# Nanobody designs against a RelE/ParE family toxin

The target is a bacterial type II toxin-antitoxin system toxin of the RelE/ParE family.

Target sequence: MPSSFRMSAKAVEDLKLIGLFMLQRWGRDQRNTYLHKLDESFHLLSEQPFSGAVCDDIRRGYRVYHVGRHLIFYRLVASRVEIIRILHERMNVEGQMGDSKGR

Starting nanobody, numbered sequentially along the chain: QVQLVETGGGSVQAGDSLTLSCAASERTSNFFAMGWYRQVPGKEREPVAALYGFISYTNYADSVEGRFTISRDNAKNTMYLRMSSLKPEDTAVYYCAAEEDLDYSSEFTYWGQGTQVTVSS

Backbone model:
Amino acid sequence: MPSSFRMSAKAVEDLKLIGLFMLQRWGRDQRNTYLHKLDESFHLLSEQPFSGAVCDDIRRGYRVYHVGRHLIFYRLVASRVEIIRILHERMNVEGQMGDSKGR
Amino acid sequence: QVQLVETGGGSVQAGDSLTLSCAASERTSNFFAMGWYRQVPGKEREPVAALYGFISYTNYADSVEGRFTISRDNAKNTMYLRMSSLKPEDTAVYYCAAEEDLDYSSEFTYWGQGTQVTVSS
């Protein structure tokens, strides 16, 4: 069965880096708990795709959902949620999105 | 060192089903990600399917979505690729791959030796 949402390659990389940071800083149990929280949010968004705030000022058509210390940036493509990036709430979001010219 | 061994390849007719297995020498619950890749001679290895063990996410190449199913049985330390409605263009060598939690790189770290799948018209 295909997943109810998709993740971009950069979002998968973001998730890996978050997991590594959590593992190194607080250990396996805390990493697993936090990744589970992110997973619950991905599924929530797949069922309720308008839960995140519109953030057209960053990228047209994107929405953002805050979970823990991270922002989930996503969009809808053919009614399926696509997770674009998972960025720490204190990061420079425009610099991290990879296309700061509004595409 | 993690070792991955593919089995289940073979020759089948178009429309048939085939299930590949990837046995791991270590607990599959320890992998951040596992996946299947395939390679046709003269072409680059391409991703087929992946699963991410700490979240409930699977990903498929567009050409196989709806026909192939990746799964994992942690009790047997084995990952599977169930391939249905096989087409001649699915003919390739299939590789399993894994990324360990502590070996954090941008690419899968461990690879199997590959198993041939041949689909005849």
């Amino acid at each position: 069965m295909p997943s109810s949402f998709r993740m971009s390659a950069k979002a998968v990389e973001d998730l890996k880096l978050i997991g590594l940071f959590m593992l190194q800083r607080w250990g396996r149990d805390q990493r697993n708990t936090y990744l589970h929280k992110l997973d619950e949010s991905f599924h929530l968004l797949s069922e309720q795709p308008f839960s995140g705030a519109v953030c057209d000022d960053i990228r047209r058509g994107y929405r953002v959902y805050h979970v823990g210390r991270h922002l989930i940036f996503y969009r809808l493509v053919a009614s399926r949620v696509e997770i674009i990036r998972i960025l720490h709430e204190r990061m420079n979001v425009e610099g991290q999105m990879g296309d700061s010219k509004g595409r | 060192q993690v070792q991955l061994v593919e089995t289940g390849g073979g020759s089948v007719q178009a429309g048939d089903s085939l299930t590949l297995s990837c046995a791991a020498s270590e607990r599959t619950s320890n992998f951040f990600a596992m996946g299947w890749y395939r390679q046709v001679p003269g072409k680059e290895r391409e991703p087929v399917a992946a699963l991410y063990g700490f979240i409930s996410y699977t990903n498929y190449a567009d050409s196989v979505e709806g026909r192939f199913t990746i799964s994992r049985d942690n009790a047997k330390n084995t990952m599977y690729l169930r391939m249905s409605s096989l087409k001649p263009e699915d003919t390739a060598v299939y590789y399993c791959a894994a990324e360990e939690d502590l070996d954090y790189s941008s690419e899968f770290t461990y690879w199997g030796q590959g198993t041939q799948v041949t689909v005849s018209s």

All structures and outcomes described here are computational predictions, and none comes from an assay.

## Aromatic side chains of the CDRs and their surroundings

The first design makes the edit F54->Q in CDR2, where the phenylalanine rests against target R31, N32 and L35. The predicted effect is negative, and the starting sequence remains the parent. No reliable pose is obtained for the variant. A flexible, polar glutamine probably covers L35 and the aliphatic stem of R31 less well than a flat, nonpolar ring.

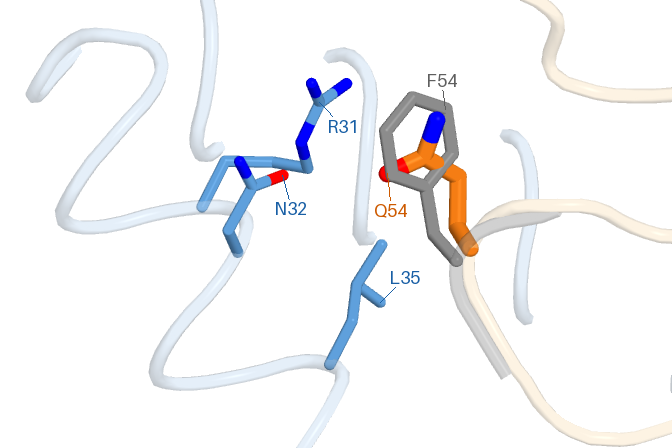
F54->Q beside target R31, N32 and L35, with the old side chain in gray, the new one in orange and target residues in blue. Each close-up shows one of several predicted models, with close polar atoms joined by dashes; a bond that most other predictions lack is treated as absent in the text.

In CDR3, Y104->P replaces a tyrosine that lies across target K16, L17 and L20. The predicted effect is neutral, so the edit is not kept. Proline reaches only L20, and binder L102 loses its contact with target L23. The tyrosine's broad coverage of this helix appears to be dispensable.

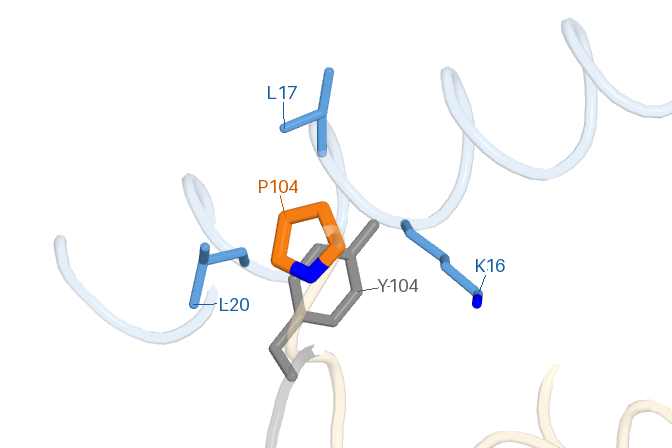
Y104->P with target K16, L17 and L20, the old binder superposed on the new pose.

Y104->W puts a larger ring in place of the same tyrosine on target K16, L17 and L20. This edit is expected to hurt and is dropped. The variant cannot be placed with confidence, so the cause is uncertain, but the indole may be too bulky to fit beside the helix.

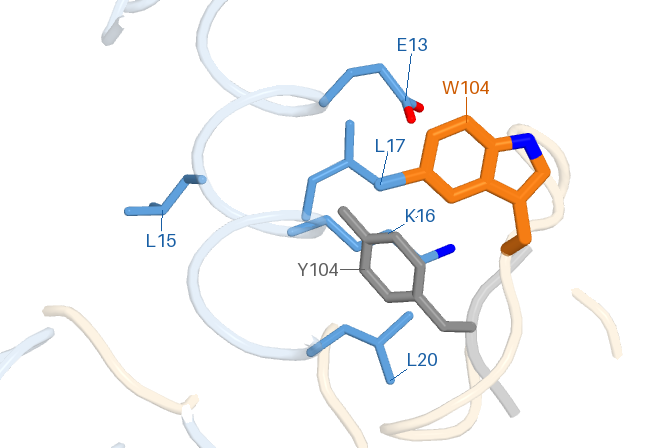
Y104->W near target E13, L15, K16, L17 and L20.

The next design, F32->D, alters a CDR1 phenylalanine that packs against target K16. Its predicted effect is strongly negative, and the parent sequence stands. No dependable pose emerges. Although aspartate could in principle pair with a lysine, the result suggests that this position needs nonpolar surface against the lysine's carbon chain.

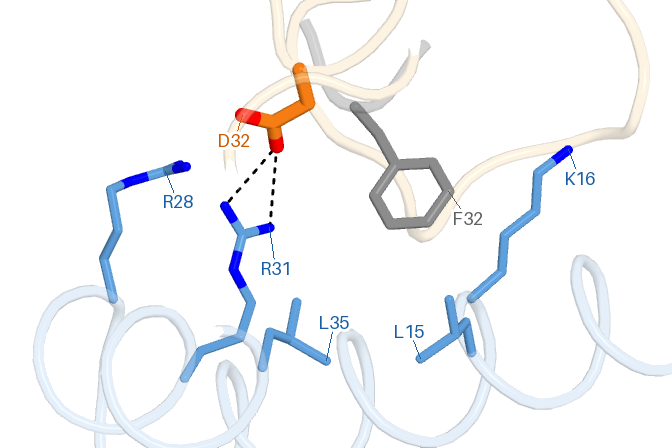
F32->D among target L15, K16, R28, R31 and L35.

S105->T adds a methyl group to a CDR3 serine that has no persistent contact with the target. The edit is expected neither to help nor to hurt, and it is not adopted. Threonine makes no lasting contact either, which probably leaves the methyl little to contribute.

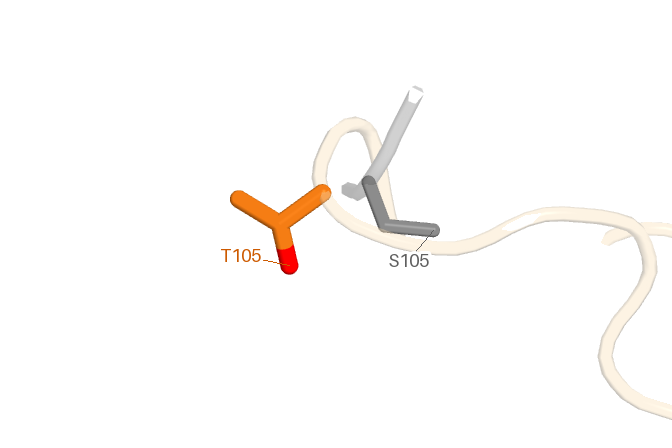
S105->T, with no target residue close enough to be shown.

With Y104->D, the tyrosine on target K16, L17 and L20 gives way to a short, acidic side chain. The predicted effect is again neutral, and the parent keeps Y104. Aspartate has no stable contact with the target, while binder L102 shifts from target L23 onto K16 and L20. The leucine may compensate by covering part of the vacated surface.

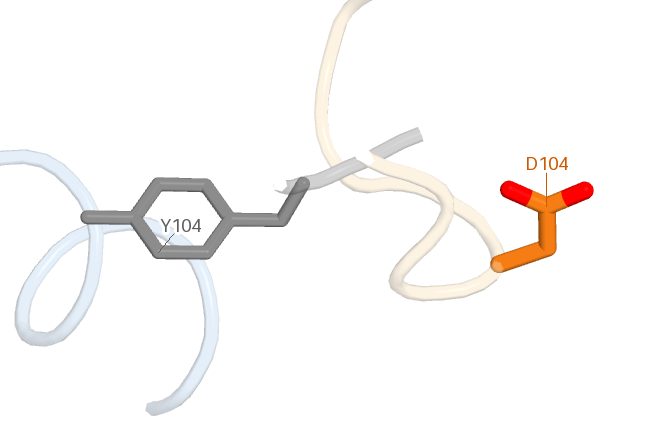
Y104->D, with the old binder superposed on the new pose and no target residue near enough to draw.

F32->Y adds a hydroxyl to the ring that rests on target K16. The edit is expected to hurt, though less than aspartate did, and it is discarded. The pose is too uncertain to give contacts. Both results fit a nonpolar site in which keeping the ring limits the damage but a polar group is still unwelcome.

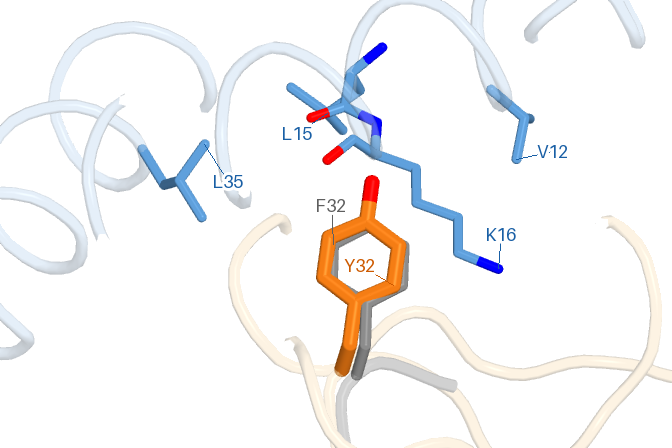
F32->Y beside target V12, L15, K16 and L35.

## CDR2 along the target's N-terminus

Y57->F/T58->L changes neighbouring CDR2 residues. The tyrosine lies along target S3, F5, R6 and M7 and hydrogen-bonds to the M7 backbone, while the threonine bonds to target S3 through both its backbone and its side chain. The predicted effect is strongly negative, and neither edit is retained. No reliable pose is found. Each edit removes a hydroxyl that could anchor this segment, but their separate costs cannot be told apart.

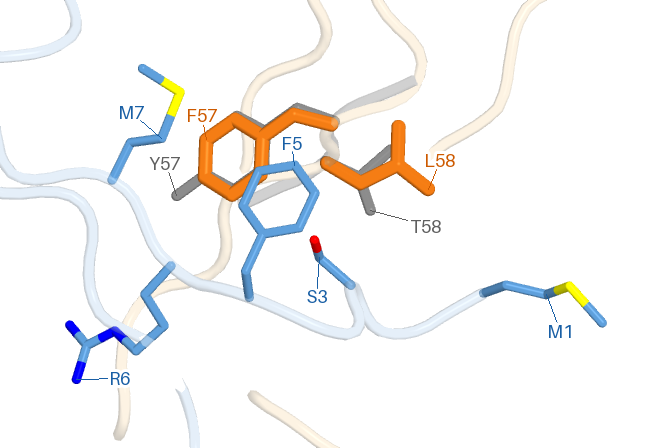
Y57->F/T58->L along target M1, S3, F5, R6 and M7.

T58->F changes only the threonine that hydrogen-bonds to target S3. Here the predicted effect is negative, so T58 stays. The model does not settle on a pose. A phenyl ring cannot replace the hydroxyl's hydrogen bond, and its bulk may also disturb the close approach of the two backbones.

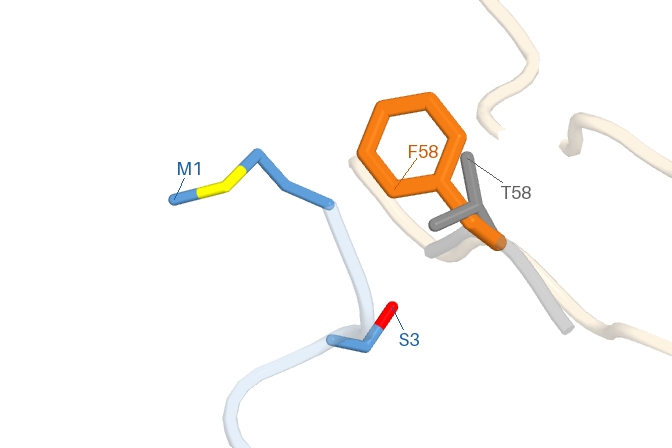
T58->F next to target M1 and S3.

## CDR3 around target K16

The following design combines D103->T/S106->T. The aspartate has no consistent target contact, and the serine only grazes target K16. The predicted effect is strongly positive, and this design becomes the parent sequence. T103 hydrogen-bonds to K16 through both backbone and side chain, and T106 packs against target E13 and K16. Elsewhere, binder N30 gains packing and a hydrogen bond with target R28, and binder I55 reaches target F42.

Threonine offers a hydroxyl and a methyl on a short, branched side chain, a plausible match for a lysine's charged tip and nonpolar stem. Neither edit is tested alone, so the gain belongs to the pair.

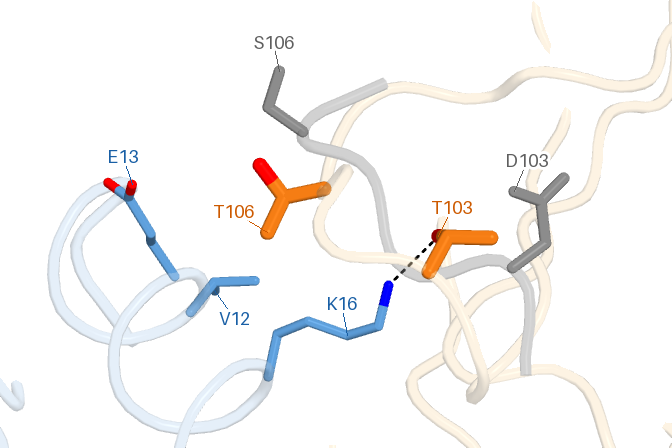
D103->T/S106->T with target V12, E13 and K16.

E99->D shortens a CDR3 glutamate that formed a salt bridge with target K16 in the starting design but only brushes it in the new parent. The edit is expected to hurt and is not carried forward. Aspartate does form a salt bridge with K16, but binder N30 loses its packing and hydrogen bond with target R28, and binder L102 leaves target L23. Reaching the lysine with a shorter side chain may pull the loops away from these other partners.

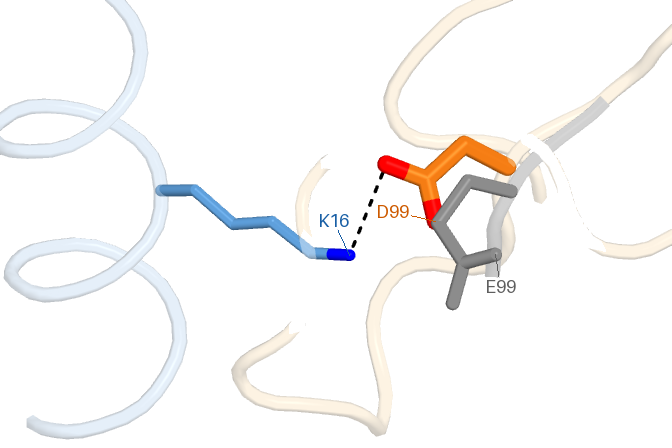
E99->D beside target K16.

## CDR2 and CDR3 across the target's helices and N-terminal loop

F54->Y/I55->N edits adjacent hydrophobic residues in CDR2. In the parent, F54 contacts target R31 and L35, and I55 contacts target L15, D39 and F42. The design is expected to hurt substantially and is set aside. It yields no trustworthy pose. Both edits bring polar groups to a largely nonpolar patch, a likely liability that agrees with the earlier glutamine at position 54, although neither can be blamed individually.

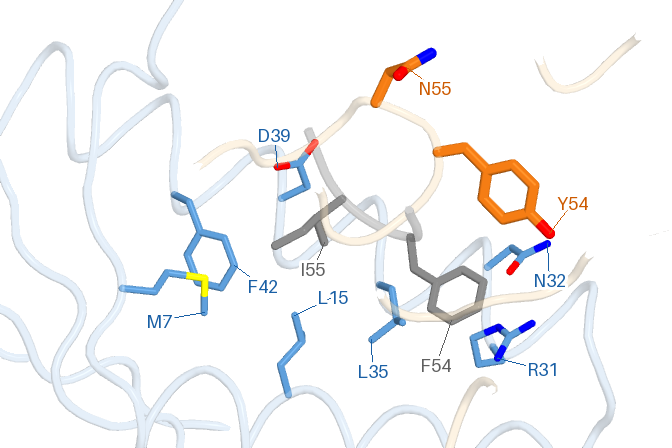
F54->Y/I55->N superposed on the parent's pose, with target M7, L15, R31, N32, L35, D39 and F42.

Y52->R/Y104->F replaces a CDR2 tyrosine that packs against target V12 and the CDR3 tyrosine, which now rests on target L20. The predicted effect is strongly negative, leaving the parent unchanged. The complex cannot be modelled with confidence. Position 104 tolerated proline and aspartate in the earlier parent, so placing a charged arginine against V12 is the more likely cause, but this design does not isolate it.

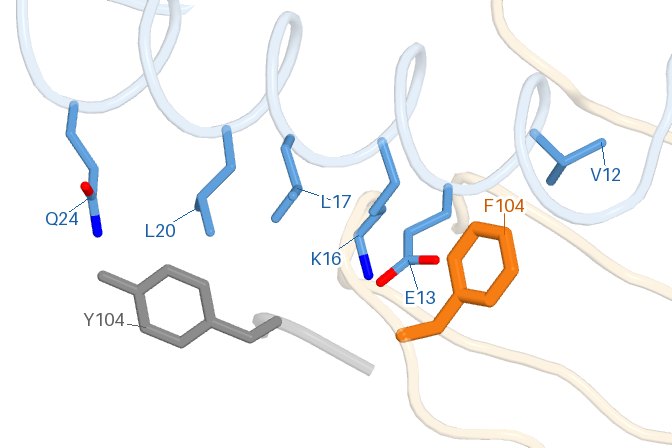
The Y104->F edit superposed on the parent's pose, near target V12, E13, K16, L17, L20 and Q24.

Y57->P replaces the tyrosine that spans target S3, F5, R6 and M7 and hydrogen-bonds to the M7 backbone. This is expected to hurt severely, and the edit is not kept. No convincing pose results. Proline lacks both the ring's reach and its hydroxyl, and it may also distort the neighbouring binder backbone.

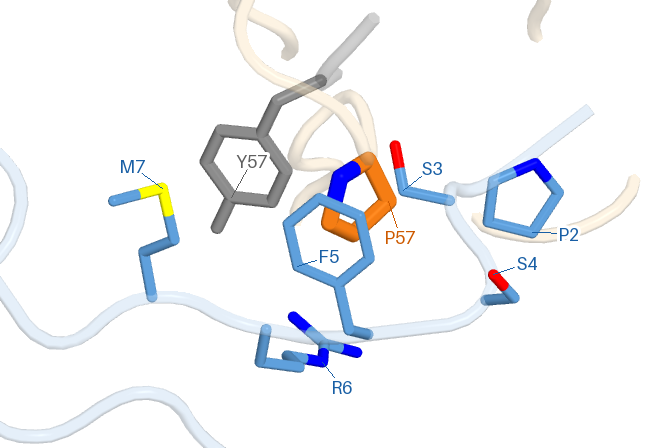
Y57->P superposed on the parent's pose, along target P2, S3, S4, F5, R6 and M7.

In S56->N, the edited CDR2 serine is one that hydrogen-bonds to target D39 through its backbone and its side chain. No appreciable change is predicted, and serine is retained. Asparagine keeps the backbone bond, loses the side-chain bond and packs against target H43. The new packing may offset the lost bond, or the backbone bond may simply be the one that matters.

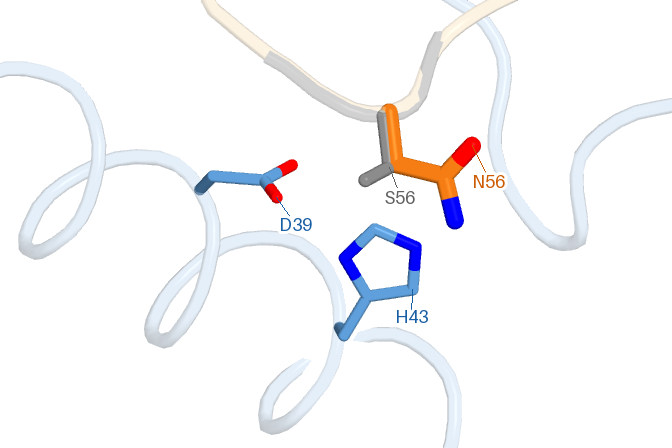
S56->N with target D39 and H43.

Y57->S keeps a hydroxyl but removes the ring that lies along target S3, F5, R6 and M7 and positions the bond to the M7 backbone. The predicted effect is strongly negative, and Y57 stays. The pose is again unresolved. Serine is probably too short either to cover this segment or to reach that backbone. Together with proline, it suggests that the position depends on the tyrosine's size and reach.

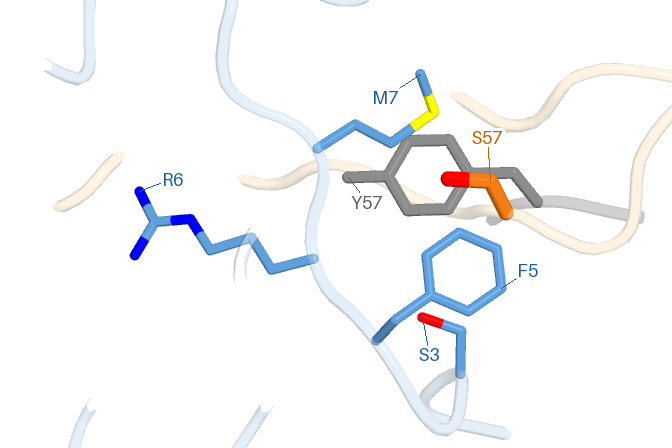
Y57->S beside target S3, F5, R6 and M7.

L102->T puts a smaller, more polar residue in place of the CDR3 leucine that packs against target L23. The edit is expected to help, and it joins D103->T/S106->T in the parent sequence. Threonine makes only glancing contact with target L20, L23 and R28, while binder D101 gains packing against target R31. The threonine's own contacts do not explain the gain. One possibility is that the smaller side chain lets the loop settle with D101 closer to the arginine.

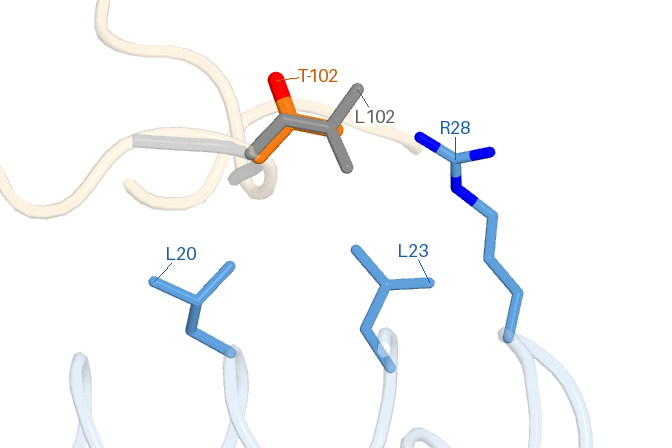
L102->T near target L20, L23 and R28.

Y52->T shrinks the CDR2 tyrosine that packs against target V12. The predicted effect is strongly negative, and the edit is not adopted. Threonine loses V12 and only skims target L15. Binder I55 leaves target M7 and picks up L35. Around target K16, binder E99 gains packing and a salt bridge, while the backbone hydrogen bond from binder E100 and the side-chain bond from binder T103 disappear.

These shifts suggest that the ring helps hold the whole interface in register, which would also fit the result for the design containing Y52->R. As with E99->D, a salt bridge from position 99 to K16 does not make up for the losses that accompany it.

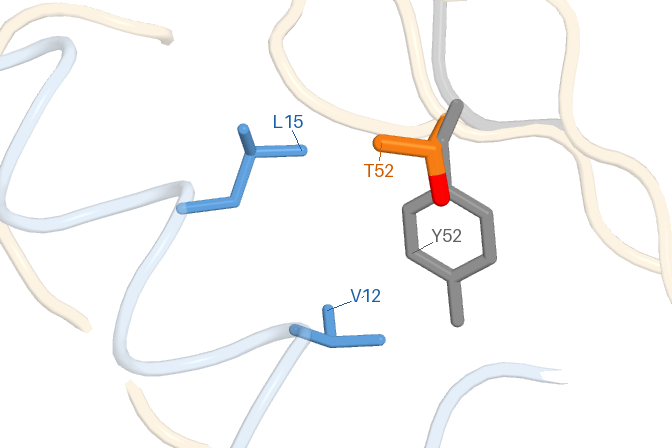
Y52->T with target V12 and L15.

## The interface as a whole

The best design overall carries L102->T/D103->T/S106->T. Its interface is modelled with confidence, and the combined edits are expected to help greatly relative to the starting nanobody.

Final sequence: QVQLVETGGGSVQAGDSLTLSCAASERTSNFFAMGWYRQVPGKEREPVAALYGFISYTNYADSVEGRFTISRDNAKNTMYLRMSSLKPEDTAVYYCAAEEDTTYSTEFTYWGQGTQVTVSS

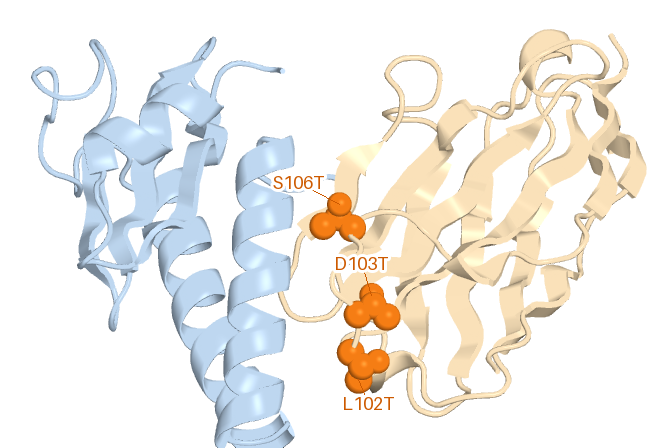
The final complex, with the target in pale blue, the binder in pale orange and the side chains that differ from the start as orange spheres.

The predictions favor a hydrophobic centre supplied by CDR1 and CDR2. Binder F32 lies on target V12, L15 and K16, Y52 on V12, F54 on R31 and L35, and I55 on M7, L15, D39 and F42. Aromatic rings are preferred at 32, 52 and 54. The modelled contacts also support a nonpolar side chain at 55, although that position is changed only as part of a pair.

Along the target's N-terminus, the predictions favor tyrosine at binder position 57, for its packing and its bond to the M7 backbone, and threonine at 58, close to target M1 and S3. Position 56 accepts serine or asparagine, both of which keep the backbone bond to target D39.

In CDR3, the favored side chains are small and able to hydrogen-bond. Threonines at binder positions 103 and 106 together enclose target K16, which also bonds to the backbone at 100, 103 and 105. Threonine is preferred to leucine at 102, beside the salt bridges from binder D101 to target R28 and R31, with binder N30 also engaging R28. Position 104 is comparatively permissive, and 105 accepts serine or threonine.

The predictions argue against polar or charged replacements in the hydrophobic centre, removal of the ring at binder position 52 or 57, bulky substitutions such as phenylalanine at 58 or tryptophan at 104, and pairing position 99 with target K16 at the expense of other contacts.